# Side-chain edits in a minibinder against a nucleotidyltransferase domain-containing protein

The target was a nucleotidyltransferase domain-containing protein from Actinomycetes.

Target sequence: MTSRPMVGVGMPAALHLEAFGREIDAAFGHLPYLVGTAAVGKQWRDVDVRLILPDEEFDTLFPAVDPEQPDGRWGLLCAALSELARQRTGLPVDFQIQRMSVANDRYPGPRLALGIHDRNGQ

Starting binder sequence: SIEEDKKEIEEYFEKIFEILQKEKKKYVEKKGIDSYAKLKKKKIEKILKKVGVKKGTKIYNRLYRLLRGFRGANTKEEVLLQLEAFLEDLQ

The two are predicted to dock like this:
């Protein structure tokens, strides 16, 4: 009769991951998703979390300037938010911001929104 | 009861899902992009009003949170998996 508030993630880490999701939503206006093996089971090495932005919003944040200057801001922001999520949750979170068309094309598998689950009648 | 709450969510969701599929089909035909990417606050509120969910109720808040989670969903199976996970976590 266990409570598994998220597939593959146990308590209390699941609570902290939900709170991280709401924090991301407050900052970016979108809830991130748990994806990959942690979304469907317990046999995982990383906890893959993806903020999937509509293409126009992604391109505004990370405009391509030329091929010799790839999106270092993207890489740094993803690394920083991964570290924040790891400290918040104690899980090996791999956080990435993704362009929606790319995410839908490359990662069509299950997506479990973080920040929507009802855990104390909230 | 929790079972009553789950059933109520499922019944409303069936109506909501039909609306979402029509929106997704129209968006895909026009843009080739998932129409769920347009579920902003006002759109969600409009959908919930259309299906008769009263603002300020527990069911409204639950359905609102659930609908926030469908941004980026690609297939019916993915949407149903998210619903199942939401219902399993329901307290």
């Amino acid at each position: 009769m266990t409570s598994r508030p998220m597939v593959g993630v146990g308590m209390p880490a699941a609570l902290h991951l939900e709170a991280f999701g709401r924090e991301i939503d407050a900052a970016f206006g979108h809830l991130p998703y748990l994806v990959g093996t942690a979304a469907v089971g317990k046999q995982w090495r990383d906890v893959d979390v993806r903020l999937i932005l509509p293409d126009e919003e992604f391109d505004t944040l990370f405009p391509a300037v030329d091929p010799e200057q790839p999106d270092g801001r993207w890489g740094l922001l993803c690394a920083a938010l991964s570290e924040l999520a790891r400290q918040r949750t104690g899980l090996p979170v791999d956080f990435q911001i993704q362009r929606m068309s790319v995410a839908n094309d490359r990662y069509p598998g299950p997506r479990l929104a973080l920040g929507i689950h009802d855990r104390n009648g909230q | 009861s929790i079972e009553e709450d789950k059933k109520e969510i499922e019944e409303y969701f069936e109506k909501i899902f039909e609306i979402l599929q029509k929106e997704k089909k129209k968006y895909v035909e026009k843009k080739g992009i998932d129409s769920y990417a347009k579920l902003k606050k006002k759109k969600i509120e409009k959908i919930l009003k259309k299906v008769g969910v009263k603002k300020g109720t527990k069911i409204y808040n639950r359905l609102y949170r659930l609908l926030r989670g469908f941004r980026g969903a690609n297939t019916k199976e993915e949407v149903l998996l998210q619903l199942e996970a939401f219902l399993e976590d329901l307290q």

All structures and binding outcomes described here were predicted by computation, and none was measured in an assay.

1. Carrying Phe70 to Tyr, the binder formed a weaker predicted interaction than the starting design. In helix 3, Phe70 had only grazed target Tyr33. The variant could not be placed on the target with confidence, so the cost of the added hydroxyl went unexplained. The start remained the working design.

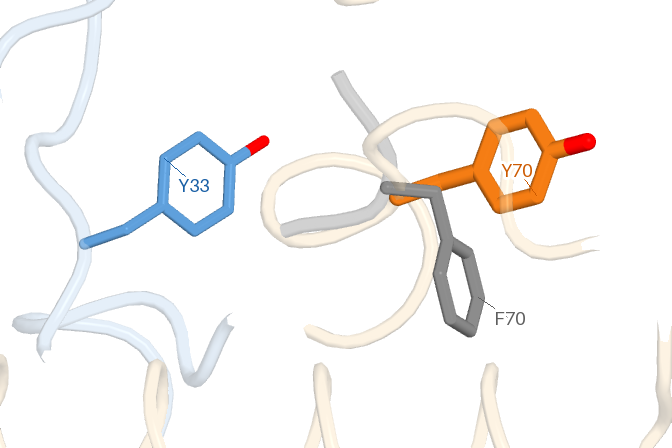
Phe70 to Tyr, overlaid on the earlier pose near target Tyr33, with the old side chain gray, the new one orange and the target blue. Here and below, any dashes link polar atoms that lie close in one sampled model; only those that persist from model to model count as bonds in the text.

2. The Asp89 to Asn variant showed better predicted binding and became the working design. This helix 4 residue still lay against target Pro5 and His117, although its hydrogen bond to His117 disappeared. The pose shifted, favoring helix 4 packing over contacts from binder Gly72 and Asn74. A neutral amide may have suited this partly nonpolar patch better than a carboxylate.

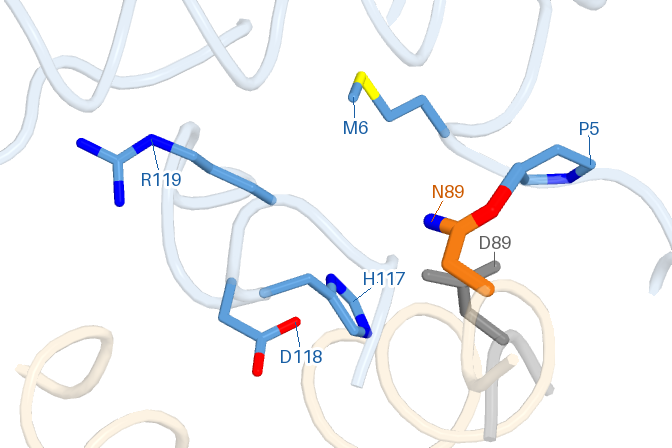
Asp89 to Asn, with target Pro5, His117 and Asp118.

3. With Ala73 to Met, predicted binding improved greatly, and the edit was carried forward. The loop alanine had made no lasting contact, whereas methionine rested against target Tyr33 and Arg111. Its long, flexible side chain plausibly covered surface that alanine could not reach. In the shifted pose, binder Arg68 and Arg71 also hydrogen-bonded to the backbone of target Gly29.

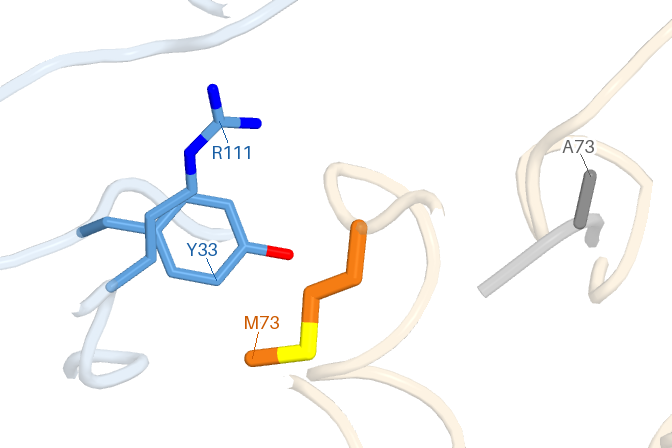
Ala73 to Met, with target Tyr33 and Arg111 and the old binder overlaid on the new pose.

4. Gly69 to Ile was predicted to leave the binder far less tightly bound and was dropped. The backbone of this helix 3 glycine had hydrogen-bonded to target Tyr33. No reliable pose emerged for the variant, so crowding by the branched side chain was only a possible explanation.

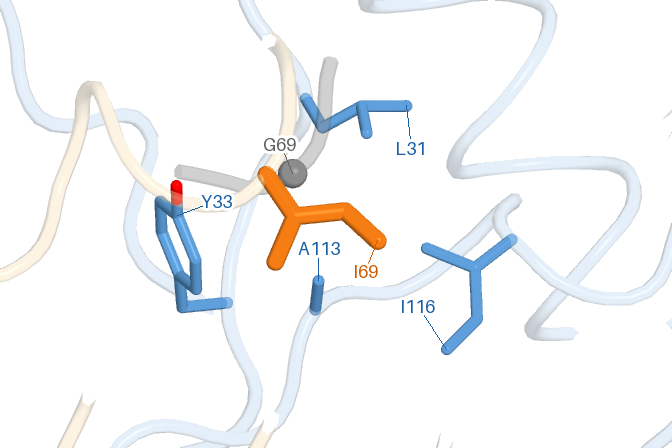
Gly69 to Ile, with target Leu31, Tyr33, Ala113 and Ile116.

5. The Gln82 to Ala variant was expected to bind far less tightly than the working design. From helix 4, glutamine had hydrogen-bonded to the backbone of target Ala113 and leaned on target Ile116. Alanine, short and without polar side-chain atoms, kept neither contact, which probably explained the loss. Gln82 stayed.

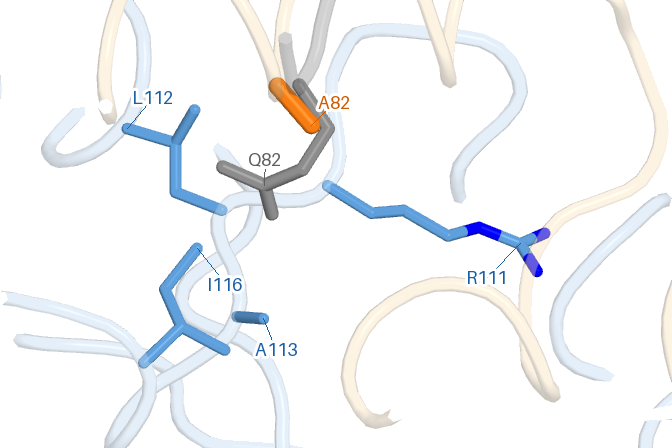
Gln82 to Ala, with target Leu112, Ala113 and Ile116.

6. When Met73 to Tyr was modelled, the binder fell far short of the working design. Tyrosine still touched target Arg111 but no longer target Tyr33, and the salt bridge from binder Glu78 to Arg111 was among the other losses. A rigid ring apparently fitted less well than the pliable methionine, which was retained.

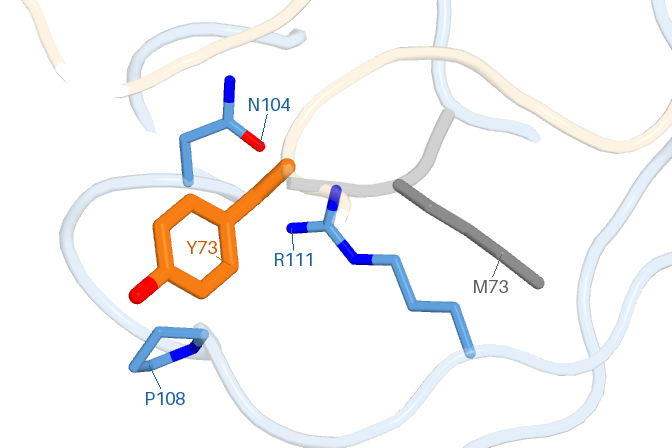
Met73 to Tyr, with target Asn104, Pro108 and Arg111 and the old binder overlaid on the new pose.

7. Carrying Gly72 to Asn, the binder had a weaker computed interaction, and glycine was kept. Asparagine preserved this loop position's backbone hydrogen bonds to target Tyr33 and Arg111 and reached target His30, Ile52 and Met100. Elsewhere, however, binder Arg62 lost its salt bridge to target Asp118. Richer local contacts did not make a better design.

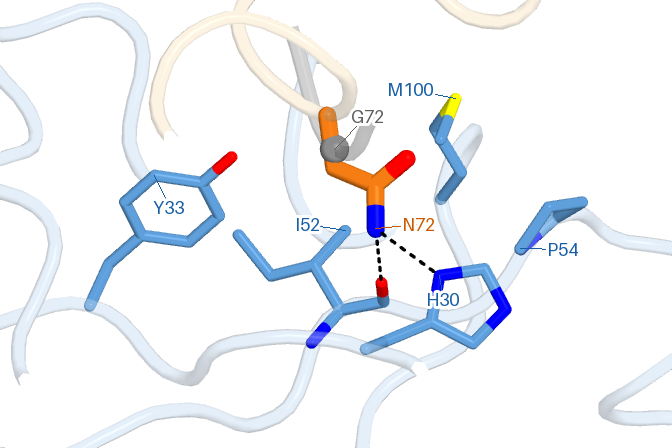
Gly72 to Asn, with target His30, Tyr33, Ile52 and Met100.

8. The Arg62 to Phe variant showed much poorer predicted binding and was set aside. The helix 3 arginine had formed a salt bridge with target Asp118, whereas phenylalanine merely brushed target Ile116 and His117. The pose moved, and binder Arg65 also lost its bridge to Asp118, suggesting that charge pairing anchored this end of the interface.

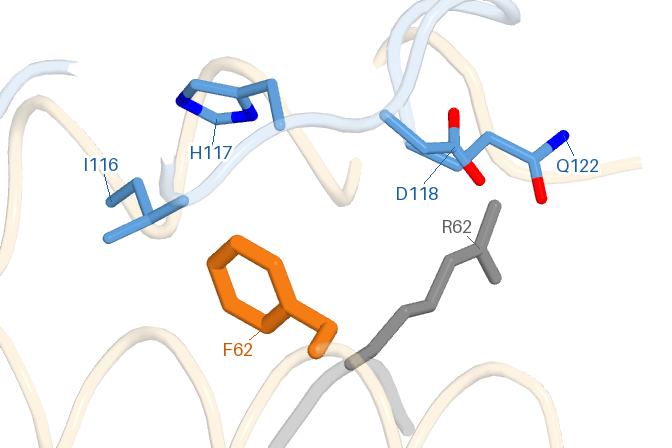
Arg62 to Phe, with target Ile116, His117 and Asp118.

9. For Arg62 to Trp, predicted binding worsened sharply, and arginine stayed. Tryptophan gave up the salt bridge to target Asp118 and found no stable partner. Together with the phenylalanine result, this implied that aromatic bulk could not replace the positive charge.

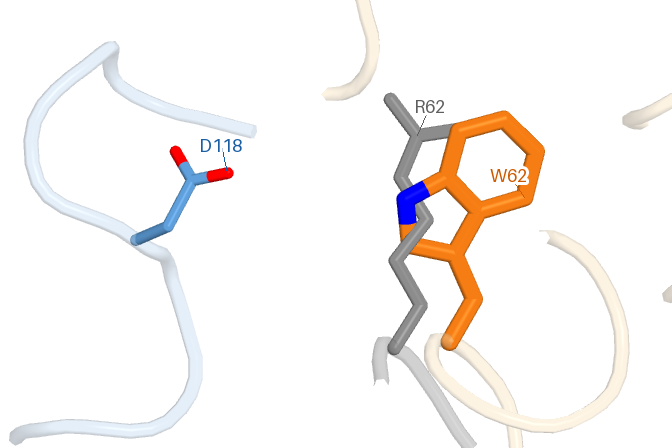
Arg62 to Trp, with target Asp118.

10. Gly72 to Glu left the binder less tightly bound in the prediction and was not adopted. Glutamate kept the backbone hydrogen bonds, added bonds to target His30 and Tyr33, and pressed against target Ile52 and Met100. These contacts did not explain the decline. Since asparagine also fared worse, the loop may have depended on a backbone conformation that glycine adopts most easily.

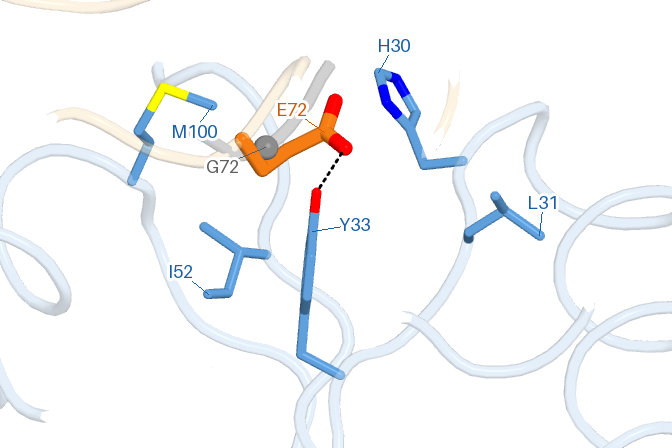
Gly72 to Glu, with target His30, Tyr33, Ile52 and Met100.

11. The Arg68 to Lys variant was expected to bind less tightly and was discarded. In helix 3, lysine preserved the salt bridge to target Asp25 but exchanged a hydrogen bond to the backbone of target Gly29 for contact with target Leu31. Salt bridges to target Asp118 and Arg111 also disappeared. Positive charge alone seemed insufficient, perhaps because arginine offers a broader spread of hydrogen-bond donors.

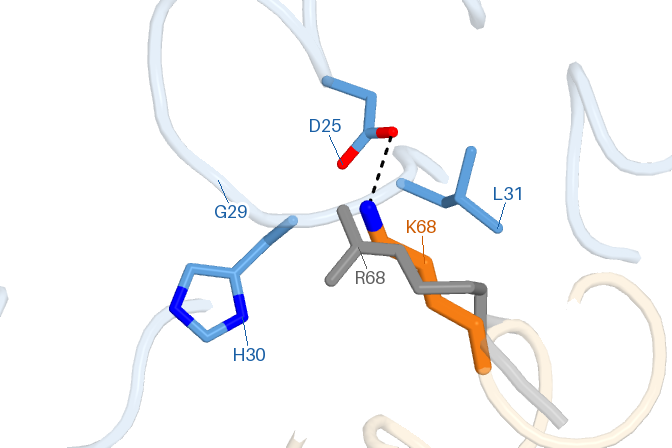
Arg68 to Lys, with target Asp25, Gly29 and Leu31.

12. Modelled with Gln91 to Met, the binder underperformed the working design, which stood unchanged. The terminal glutamine had scarcely met target Gln122, while methionine lay against target Gly121 and formed a backbone hydrogen bond with it. Binder Arg62 and Arg65, however, lost their salt bridges to target Asp118, which may have outweighed the gain.

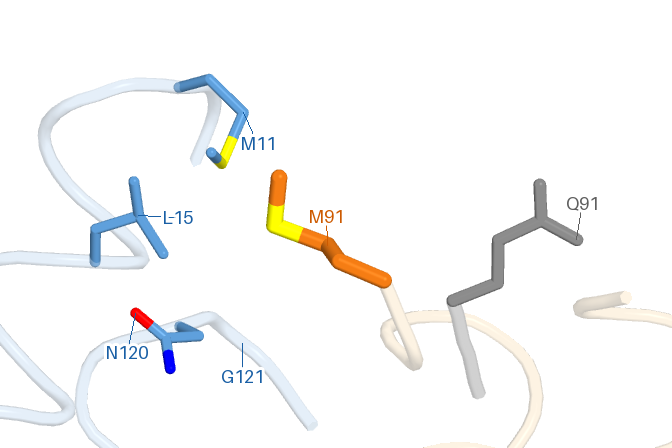
Gln91 to Met, with target Asn120 and Gly121.

13. Carrying Glu78 to Gln, the binder formed a stronger predicted interaction and became the working design. This helix 4 position gave up a salt bridge with target Arg111, instead lying along that residue and hydrogen-bonding to the backbone of target Gly109. An amide, unlike a carboxylate, can donate to a backbone carbonyl, which may have helped. Binder Ile33 also gained contact with target Asp55 and Met100.

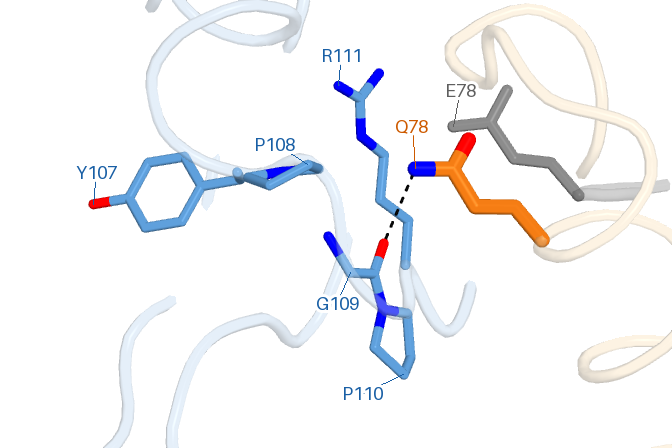
Glu78 to Gln, with target Gly109, Pro110 and Arg111.

14. The Arg71 to Lys variant showed essentially unchanged predicted binding and was not carried forward. Lysine maintained the hydrogen bond from helix 3 to the backbone of target Gly29 and settled against target His30. Either long, basic side chain appeared adequate.

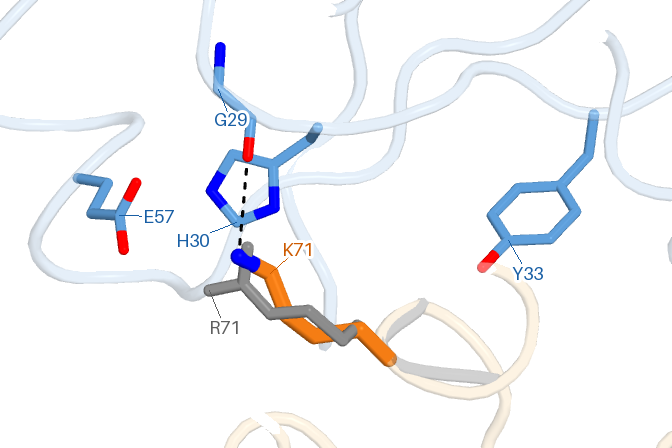
Arg71 to Lys, with target Gly29 and His30.

15. With Ala85 to Val, predicted binding held about level, and alanine remained. From helix 4, alanine had skimmed target Pro5, Leu112 and His117, and valine made similarly faint contact with target Val7, Leu112 and His117. The extra bulk seemed to be tolerated without adding useful packing.

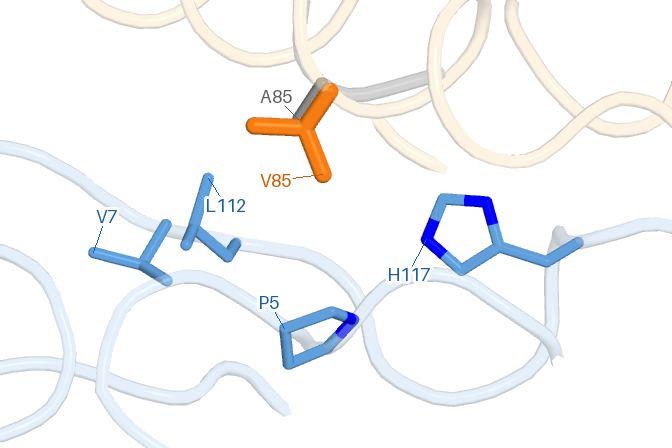
Ala85 to Val, with target Pro5, Val7, Leu112 and His117.

16. The Arg71 to Thr variant was expected to bind less tightly and was dropped. Threonine lost the hydrogen bond to target Gly29 and only lightly touched target His30 and Tyr33. Given that lysine was tolerated, threonine probably lacked the necessary reach, charge or both.

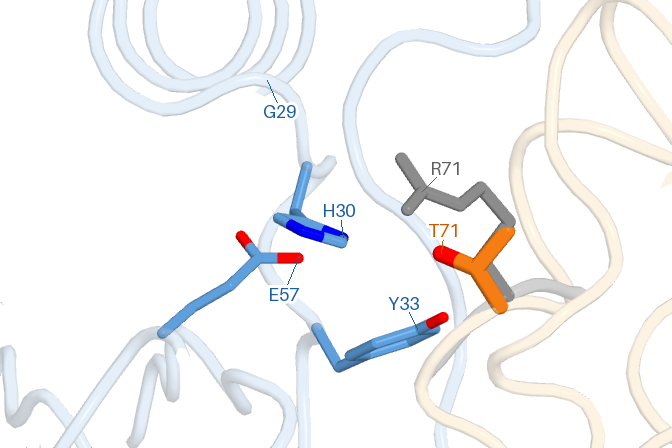
Arg71 to Thr, with target Gly29, His30 and Tyr33.

The best design overall combined Asp89 to Asn, Ala73 to Met and Glu78 to Gln. It was predicted to bind far better than the start, with a confidently modelled interface.

Final binder sequence: SIEEDKKEIEEYFEKIFEILQKEKKKYVEKKGIDSYAKLKKKKIEKILKKVGVKKGTKIYNRLYRLLRGFRGMNTKEQVLLQLEAFLENLQ

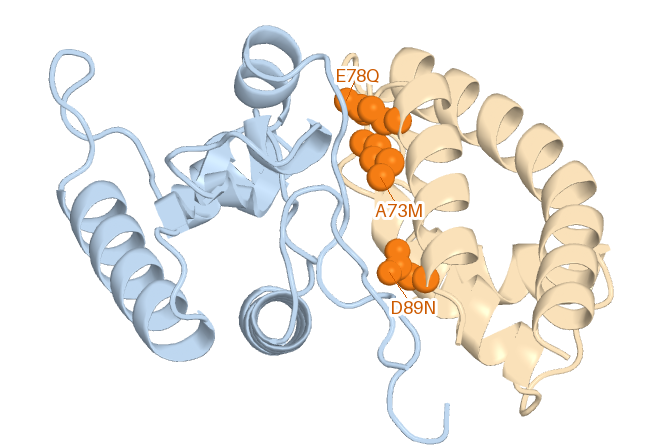
The final complex, with the target pale blue, the binder pale orange and the side chains that differ from the start as orange spheres.

Along binder helix 3, the predictions favored arginines: Arg62 and Arg65 facing target Asp118, and Arg68 facing target Asp25. Position 71 accepted arginine or lysine as a donor to target Gly29. Near target Tyr33, glycine was preferred at binder positions 69 and 72, and flexible, nonpolar methionine at 73.

On helix 4, the predictions favored neutral amides, with Gln78 and Gln82 bonding to the target backbone and Asn89 resting against target Pro5 and His117. Binder Leu81 and Phe86 supplied nonpolar packing but were never varied, while position 85 tolerated alanine or valine.

The largest predicted penalties came from aromatics at binder position 62, isoleucine at 69, tyrosine at 73 and alanine at 82. Lysine at 68, tyrosine at 70, threonine at 71, asparagine or glutamate at 72 and methionine at 91 were also disfavored, even where they added contacts.